Swap by Swap: A Nanobody Against a Ribosomal Subunit Interface Protein

The target is the ribosomal subunit interface protein from the DPANN group.

Target, numbered along the chain shown: MEPIQIIGMDKIENDVDRETVNKIVNIYYEKIQRSLKNITNVTLHVKSHSKGGKAKKWDLRVKVIAPTKVFEAQESDWELARTLHRVFKNIEREIEHYFKD

Starting design, a nanobody numbered the same way: QVQLQESGGGLVQPGGSLRLSCAASGTTFPIFLMGWYRQAPGKERELVASILSSGSARYAESVEGRFTISRDNVKNTLYLQMNSLKPEDTAMYYCRDNLWQSWGQGTQVTVSS

Predicted complex (target, then binder):
């Protein structure tokens, strides 16, 4: 019954990053739901790696489970919003190709 | 950081109606995914209904047709209209931000003659 899960929520601690995730996930979830119609689950896995003490590299994986197909993408980048956009756009491209072929 | 406060519970006769409200604070954007859960004594919490910021809703089979979830994105407020209430609907009802897994304190609904 849970339509979306975030694993690794402890990596997203400040309010600005939380609002960024909320906004971007909302945009893409609604787009994906319109193209697939019957999403069973969306899972976002969040990992981060600190190097040099201040810099944080985000590693995001999205898995979209539908009744007939699983879509999965992974992206890494130093900026959270850019990583979110990239990983979800990859999912959208996979869905588009699935239905066109 | 997101804080949730439920209200609108109470004692009602079978067949009656109640409207629950949940006010969310601590964010400047509409919470993407919200839900109502309930927990009867001796049972685990169960999902009753969930709704996206778009208004798209899902319901547990046991309440479909009787309960309606809705939301006001300007106020960041979640509602549950409960009609045709039955004794088995008696439970503590909780509001949840499903993205960040925040819970409210709960509001008691008791359906009894």
């Amino acid at each position: 019954m849970e339509p979306i899960q975030i694993i690794g929520m402890d990596k997203i601690e400040n309010d600005v990053d939380r609002e960024t995730v909320n906004k971007i996930v909302n945009i893409y979830y609604e787009k994906i739901q319109r193209s697939l119609k019957n999403i069973t689950n969306v899972t976002l896995h969040v990992k981060s790696h600190s190097k040099g003490g201040k810099a944080k590299k985000w590693d995001l994986r999205v898995k979209v489970i539908a009744p007939t197909k699983v879509f999965e993408a992974q992206e890494s980048d130093w900026e959270l919003a850019r990583t979110l956009h990239r990983v979800f756009k990859n999912i959208e491209r996979e869905i588009e190709h699935y239905f066109k072929d | 950081q997101v804080q949730l406060q439920e209200s609108g519970g109470g004692l009602v006769q079978p067949g009656g109606s109640l409207r629950l409200s949940c006010a969310a604070s601590g964010t400047t954007f509409p919470i993407f995914l919200m839900g109502w859960y309930r927990q009867a004594p001796g049972k685990e919490r169960e999902l009753v209904a969930s709704i996206l910021s778009s208004g798209s809703a899902r319901y547990a089979e046991s309440v479909e047709g009787r309960f309606t979830i809705s939301r006001d994105n300007v106020k960041n407020t979640l509602y549950l209209q409960m009609n045709s209430l039955k004794p088995e609907d008696t439970a503590m009802y909780y509001c949840r931000d499903n993205l960040w897994q925040s819970w409210g304190q709960g509001t008691q609904v008791t359906v009894s003659s």

Every structure and every outcome below is computed by a model; none has been measured in an experiment.

1. The baseline is the starting design, whose predicted pose is too uncertain for any contact to be read. One variant makes two swaps: phenylalanine 29 to isoleucine in the first binding loop (CDR1) and leucine 99 to valine in the third (CDR3). Does predicted binding change? Result: It is essentially unchanged, and the baseline stays. The new pose is just as uncertain, so the contacts cannot say what either swap does.

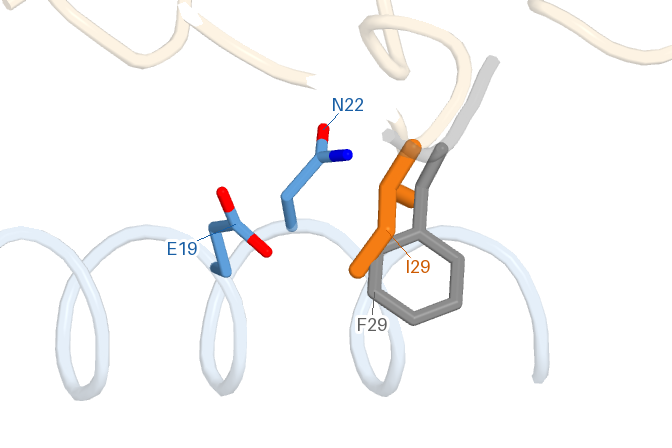
Close-up of phenylalanine 29 to isoleucine, with the old side chain in gray, the new one in orange and the target's Glu19 and Asn22 in blue. Each close-up shows one of several predicted models, with close polar atoms joined by dashes; a bond that most other predictions lack is treated as absent in the text.

2. From the same baseline, a variant combines proline 30 to isoleucine in CDR1, leucine 52 to phenylalanine in the second loop (CDR2) and asparagine 98 to phenylalanine in CDR3. None of the old residues has a readable contact. How does the trio fare? Result: Predicted binding is improved, and this variant becomes the baseline. Contacts can now be read: the backbone of Ile30 hydrogen-bonds to the target's Asn22, Phe52 lies against its Tyr29, and Phe98 covers its Glu2 and Pro3. The added aromatic surface probably helps, but the three swaps cannot be separated here.

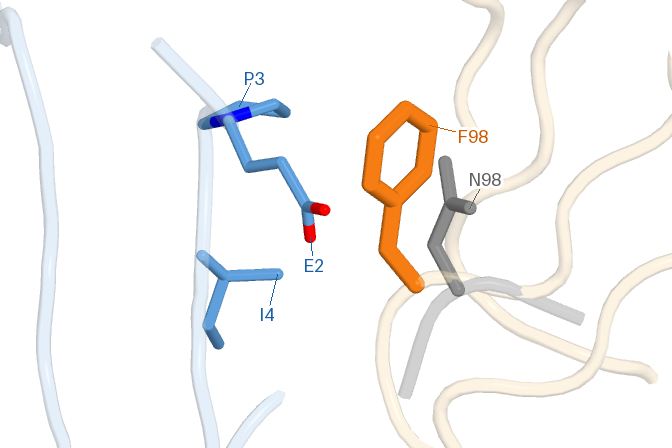
Close-up of asparagine 98 to phenylalanine, with the target's Glu2, Pro3 and Ile4.

3. Phe32, in CDR1, nestles among the target's Ile4, Val25, Asn26 and Tyr29. What follows from phenylalanine 32 to glutamine? Result: The variant comes out far behind in the prediction, and the baseline stays. No reliable pose remains. Glutamine is polar and lacks an aromatic ring, so it is likely a poor match for this largely greasy pocket.

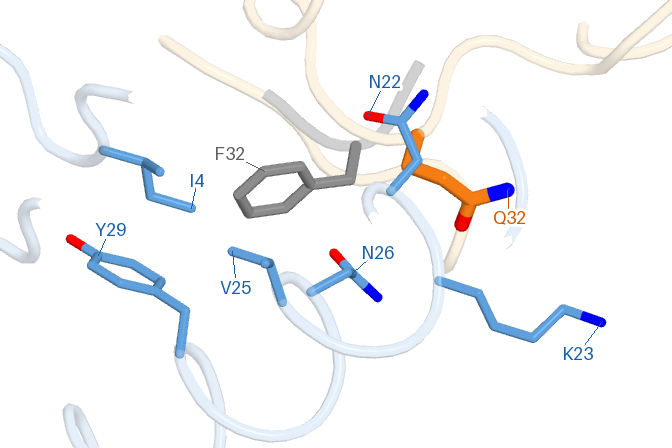
Close-up of phenylalanine 32 to glutamine, with the target's Ile4, Asn22, Lys23, Val25, Asn26 and Tyr29.

4. Phe29, also in CDR1, rests on the target's Glu19 and Asn22. Does phenylalanine 29 to tyrosine matter? Result: Hardly; predicted binding is about the same, and the baseline stays. Tyr29 touches the same two target residues. Both side chains are aromatic and similar in size, which may be why the swap is neutral.

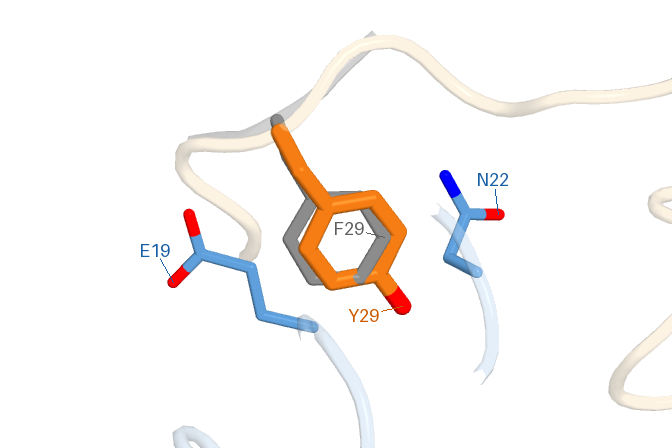
Close-up of phenylalanine 29 to tyrosine, with the target's Glu19 and Asn22.

5. Leu99, in CDR3, makes contact with the target's Ile4, Ile6 and Asn22. What does leucine 99 to valine do? Result: Predicted binding is reduced, so the baseline stays. Val99 keeps only Asn22, and the neighboring Trp100 loses the target's Val21. Valine is smaller than leucine and probably fills less of this space.

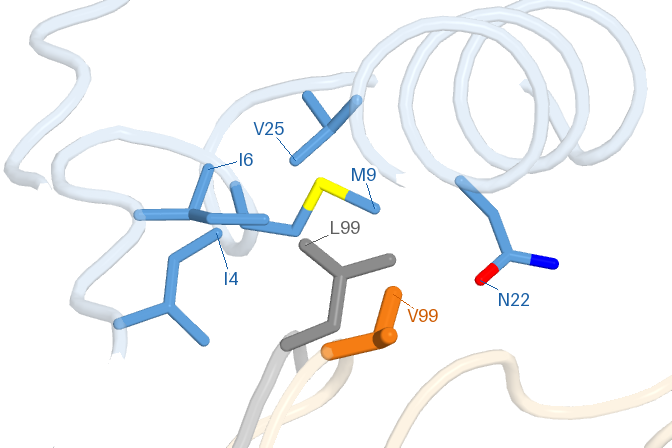
Close-up of leucine 99 to valine, with the target's Ile4, Ile6, Met9, Asn22 and Val25.

6. Two swaps come together: phenylalanine 52 to leucine and leucine 99 to asparagine. Phe52 lies against the target's Tyr29, while Leu99 meets its Ile4, Ile6 and Asn22. Where does the pair land? Result: Far behind in the prediction; the baseline stays. The pose is no longer reliable. Polar asparagine seems ill suited to a spot beside two isoleucines, though this variant alone cannot assign the loss.

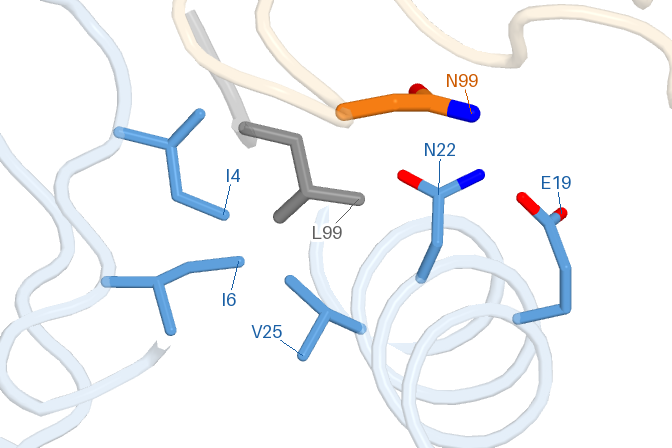
Close-up of leucine 99 to asparagine, with the target's Ile4, Ile6, Glu19, Asn22 and Val25.

7. A variant joins leucine 33 to tyrosine in CDR1, arginine 58 to tryptophan in CDR2 and phenylalanine 98 to leucine in CDR3. Leu33 sits on the target's Pro3, Arg58 lightly meets its Gln33, Lys37 and Ile39, and Phe98 covers its Glu2 and Pro3. Is the trio an advance? Result: No, predicted binding is reduced, and the baseline stays. Tyr33 adds Ile4 to Pro3, but Trp58 has no steady contact and Leu98 only grazes Ile4. Elsewhere, Phe32 loses Val25 and Gln101 loses its hydrogen bond to the backbone of Ile6. The smaller side chain at 98 may contribute, but the swaps are not separated.

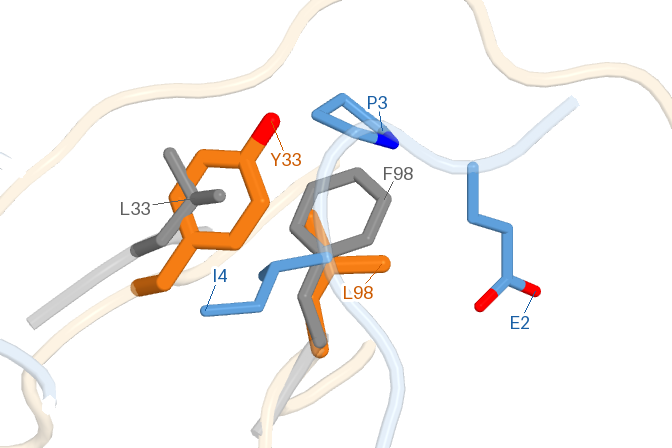
Close-up of leucine 33 to tyrosine and phenylalanine 98 to leucine, with the target's Glu2, Pro3 and Ile4.

8. Now phenylalanine 52 to leucine is tried alone. Phe52 touches the target's Tyr29. Does the smaller side chain help or hurt? Result: The variant comes out far ahead in the prediction and becomes the baseline. Leu52 still touches Tyr29 and adds Glu30. Around it contacts are both gained and lost, so they do not fully explain so large a gain; leucine's smaller size may simply fit better. Since this swap helps alone, the loss in variant 6 points to asparagine 99.

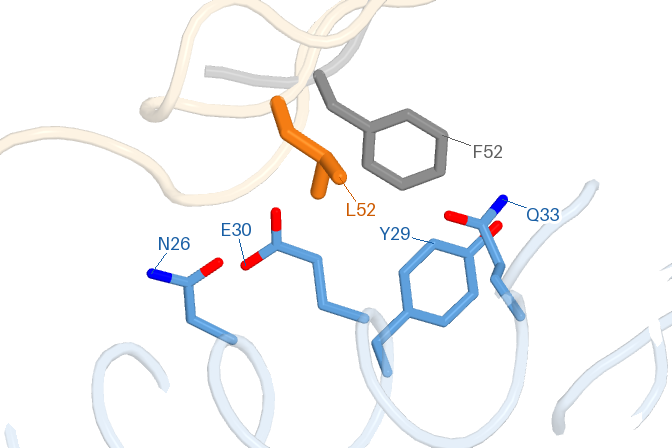
Close-up of phenylalanine 52 to leucine, with the target's Asn26, Tyr29, Glu30 and Gln33.

9. Three swaps are combined: phenylalanine 32 to tyrosine, arginine 96 to tyrosine and glutamine 101 to methionine. Phe32 is surrounded by the target's Ile4, Ile6, Asn22, Val25 and Asn26, and its backbone hydrogen-bonds to Asn22. In CDR3, Arg96 forms a salt bridge with the target's Glu2, and the side chain of Gln101 hydrogen-bonds to the backbone of Ile6. What becomes of predicted binding? Result: It is greatly reduced, and the baseline stays. No dependable pose survives. Tyrosine 96 lacks the positive charge needed to pair with Glu2, a likely part of the cost, but no single swap can be blamed.

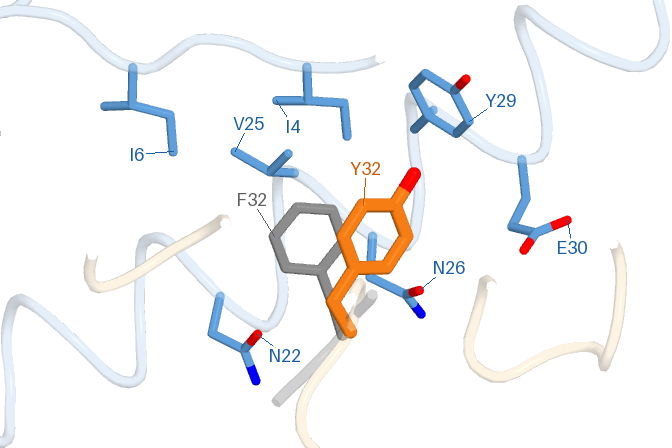
Close-up of phenylalanine 32 to tyrosine, with the target's Ile4, Ile6, Asn22, Val25, Asn26, Tyr29 and Glu30.

10. Isoleucine 30 to arginine, isoleucine 31 to asparagine and serine 53 to threonine are made together. The backbone of Ile30 hydrogen-bonds to the target's Asn22, Ile31 grazes the same residue, and Ser53, in CDR2, hydrogen-bonds to its Asn26. Can the interface absorb all three? Result: Apparently not; the variant falls far behind, and the baseline stays. None of the three new residues holds a steady contact. Leu33, Tyr37 and Trp100 gain contacts, while Phe29 loses Arg18 and Glu19. Bringing the charged arginine to this edge may disturb CDR1, but the swaps are not separated.

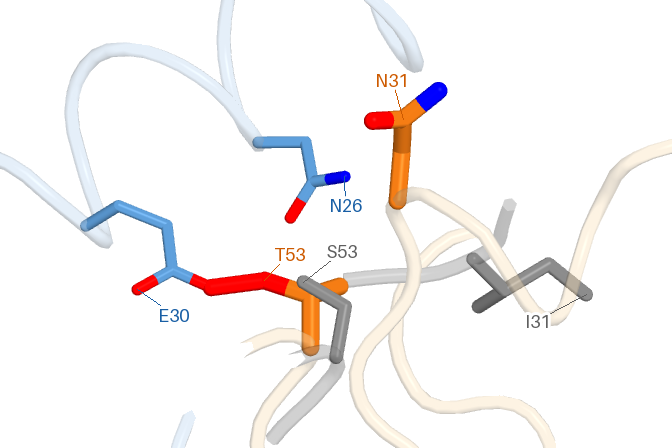
Close-up of isoleucine 31 to asparagine and serine 53 to threonine, with the old binder laid onto the new pose and the target's Asn26 and Glu30.

11. Serine 53 to threonine returns, this time with isoleucine 30 to proline. The contacts at stake are the backbone hydrogen bond from Ile30 to the target's Asn22 and the hydrogen bond from Ser53 to its Asn26. What is the outcome? Result: Predicted binding is improved, and this variant becomes the baseline. Pro30 and Thr53 keep both hydrogen bonds, while Gln101 no longer packs against Ile6. The contacts do not explain the gain, but they suggest threonine 53 was not the main fault in variant 10.

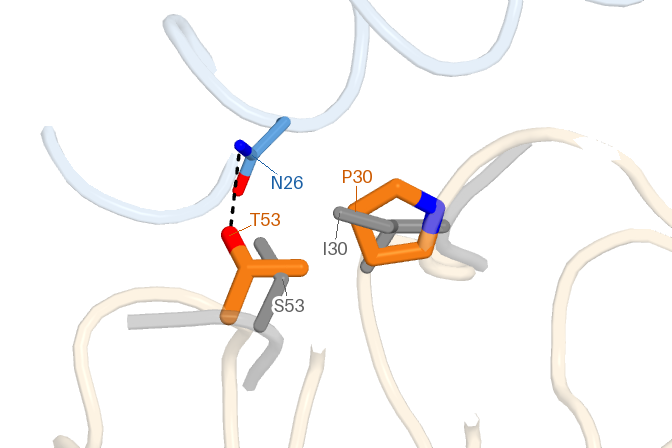
Close-up of isoleucine 30 to proline and serine 53 to threonine, with the target's Asn26.

12. Two neighbors in CDR3 change: leucine 99 to phenylalanine and tryptophan 100 to phenylalanine. Leu99 contacts the target's Met9 and Asn22; Trp100 lies on its Arg18. Does the pair come out ahead? Result: Yes, it is ahead in the prediction and becomes the baseline. Phe99 reaches Ile6, Met9, Arg18, Val21 and Asn22, while Phe100 moves to Met9. Phenylalanine is larger than leucine, which probably helps position 99 cover more surface, though the two swaps share the credit.

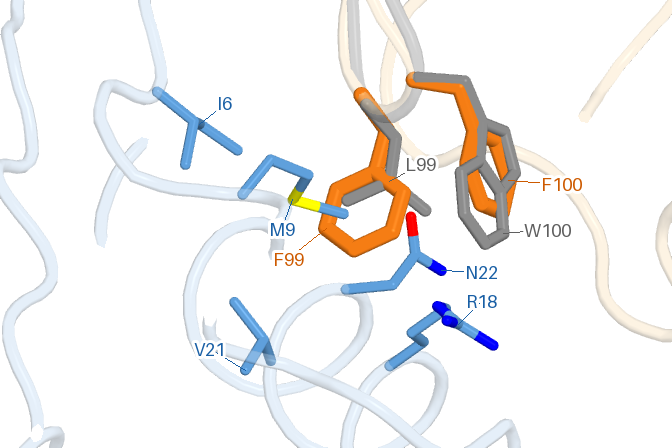
Close-up of leucine 99 to phenylalanine and tryptophan 100 to phenylalanine, with the target's Ile6, Met9, Arg18, Val21 and Asn22.

13. Arginine 58 to lysine is paired with phenylalanine 100 to valine. Arg58 packs against the target's Gln33, and its side chain hydrogen-bonds to the backbone of Lys37; Phe100 covers Met9. Are these milder side chains enough? Result: No, predicted binding is reduced, and the baseline stays. Lys58 only brushes Gln33 and Lys37, and Val100 still meets Met9. Either swap could be responsible.

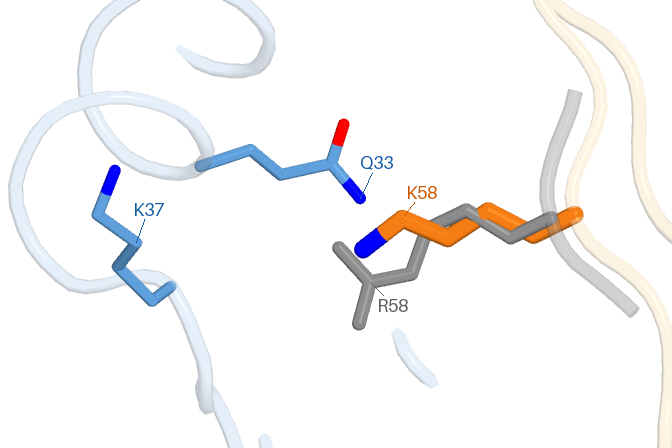
Close-up of arginine 58 to lysine, with the target's Gln33 and Lys37.

14. Phe98 spans the target's Glu2, Pro3 and Ile4. What does phenylalanine 98 to isoleucine do? Result: The variant comes out far behind, and the baseline stays. Ile98 keeps only Pro3. Phe99 shifts, gaining Ile4, Gln5 and Val25 but losing Met9, and Arg58 loses its bond to the backbone of Lys37. Without the aromatic ring, residue 98 probably covers too little here.

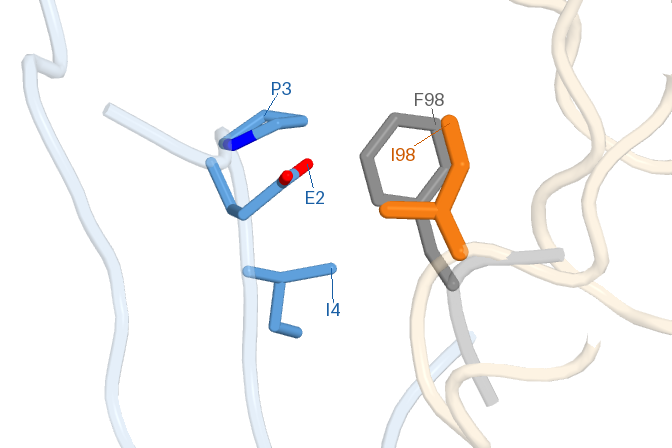
Close-up of phenylalanine 98 to isoleucine, with the target's Glu2, Pro3 and Ile4.

15. Isoleucine 31 to serine accompanies arginine 96 to asparagine. Ile31 only skims the target's Asn22, while Arg96 holds a salt bridge with its Glu2. How does the pair score? Result: Behind in the prediction; the baseline stays. Ser31 makes the same light contact, but Asn96 makes no steady one. The uncharged asparagine cannot replace the salt bridge, so that swap is the likelier cause, though not proven.

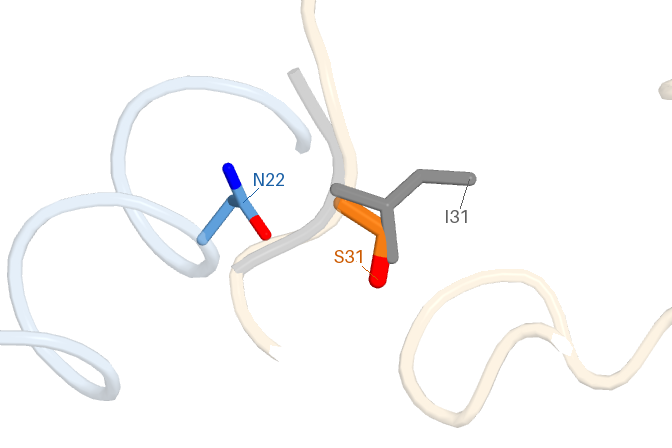
Close-up of isoleucine 31 to serine, with the target's Asn22.

16. Phenylalanine 100 to valine is now tested alone. Phe100 covers the target's Met9. Is the ring needed? Result: It seems useful: predicted binding is reduced, and the baseline stays. Val100 merely skims Arg18, and Gln101 stops packing against Ile6. Valine is probably too small to cover Met9 well.

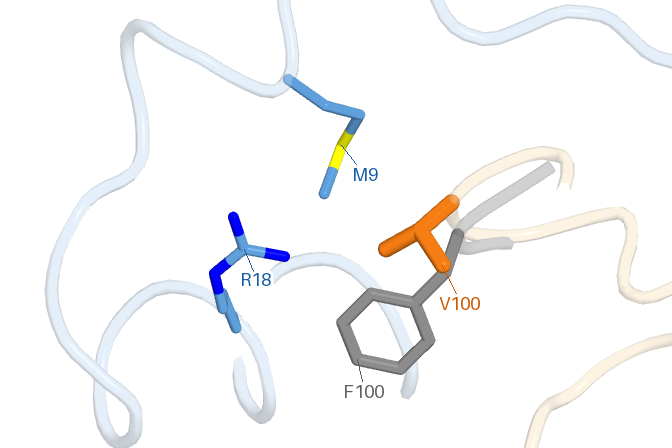
Close-up of phenylalanine 100 to valine, with the target's Met9 and Arg18.

17. The last variant combines leucine 33 to alanine, phenylalanine 98 to glutamine and phenylalanine 100 to tryptophan. Leu33 packs against the target's Pro3 and Tyr29, Phe98 against its Glu2, Pro3 and Ile4, and Phe100 against its Met9. Does the larger ring at 100 make up for the other changes? Result: No, the variant falls far behind, and the baseline stays. Trp100 reaches Ile6, Met9, Ile12, Arg18 and Val21, yet Ala33 and Gln98 make only faint contacts. Losing greasy surface at 33 and 98 may outweigh the gain.

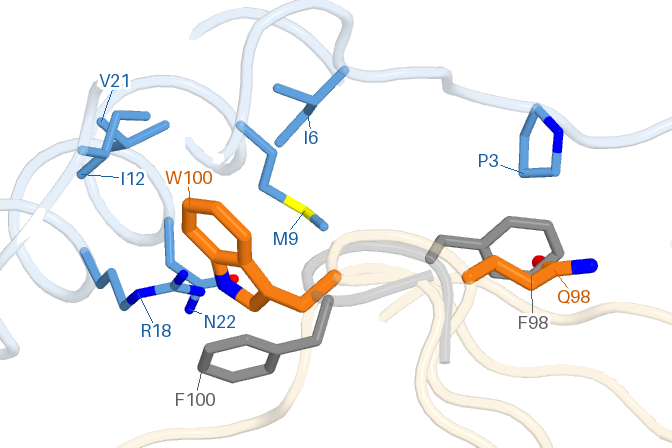
Close-up of phenylalanine 100 to tryptophan and phenylalanine 98 to glutamine, with the target's Pro3, Ile6, Met9, Ile12, Arg18, Val21 and Asn22.

The best design overall is variant 12, predicted to bind far better than the start. It differs from the start by threonine 53 and phenylalanines 98, 99 and 100.

Final design: QVQLQESGGGLVQPGGSLRLSCAASGTTFPIFLMGWYRQAPGKERELVASILTSGSARYAESVEGRFTISRDNVKNTLYLQMNSLKPEDTAMYYCRDFFFQSWGQGTQVTVSS

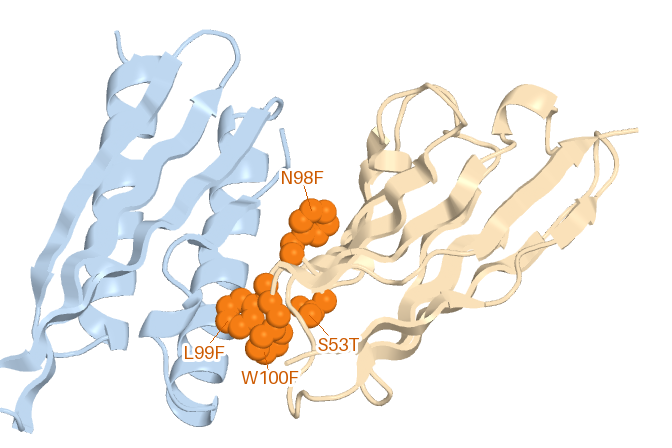
The whole final complex, with the target in pale blue, the binder in pale orange and the side chains that differ from the start as orange spheres.

What this target wants from a binder

The predictions favor a greasy, largely aromatic center. Phe32 belongs among the target's Ile4, Asn22, Val25, Asn26 and Tyr29; glutamine there is very costly, and tyrosine appears only in a losing trio. Position 98 wants phenylalanine over Glu2, Pro3 and Ile4: isoleucine alone is far worse, and leucine and glutamine lose in company. Position 99 wants a large greasy side chain, with valine too small and asparagine worse. At 100, phenylalanine beats valine, while tryptophan is not settled.

Bigger is not always better: at 52, leucine is strongly favored over phenylalanine. Position 29 accepts phenylalanine or tyrosine.

Around this center, polar contacts appear to matter. Keep Arg96 for Glu2, Arg58 for Gln33 and the backbone of Lys37, Gln101 for the backbone of Ile6, and serine or threonine 53 for Asn26. Replacements at 96, 58 and 101 were tried only alongside other swaps, so their separate costs remain uncertain. The same holds for Leu33, and for arginine at 30, where proline and isoleucine both keep the backbone bond to Asn22.

Avoid polar or undersized side chains in the center, and do not judge a swap by its own contacts alone.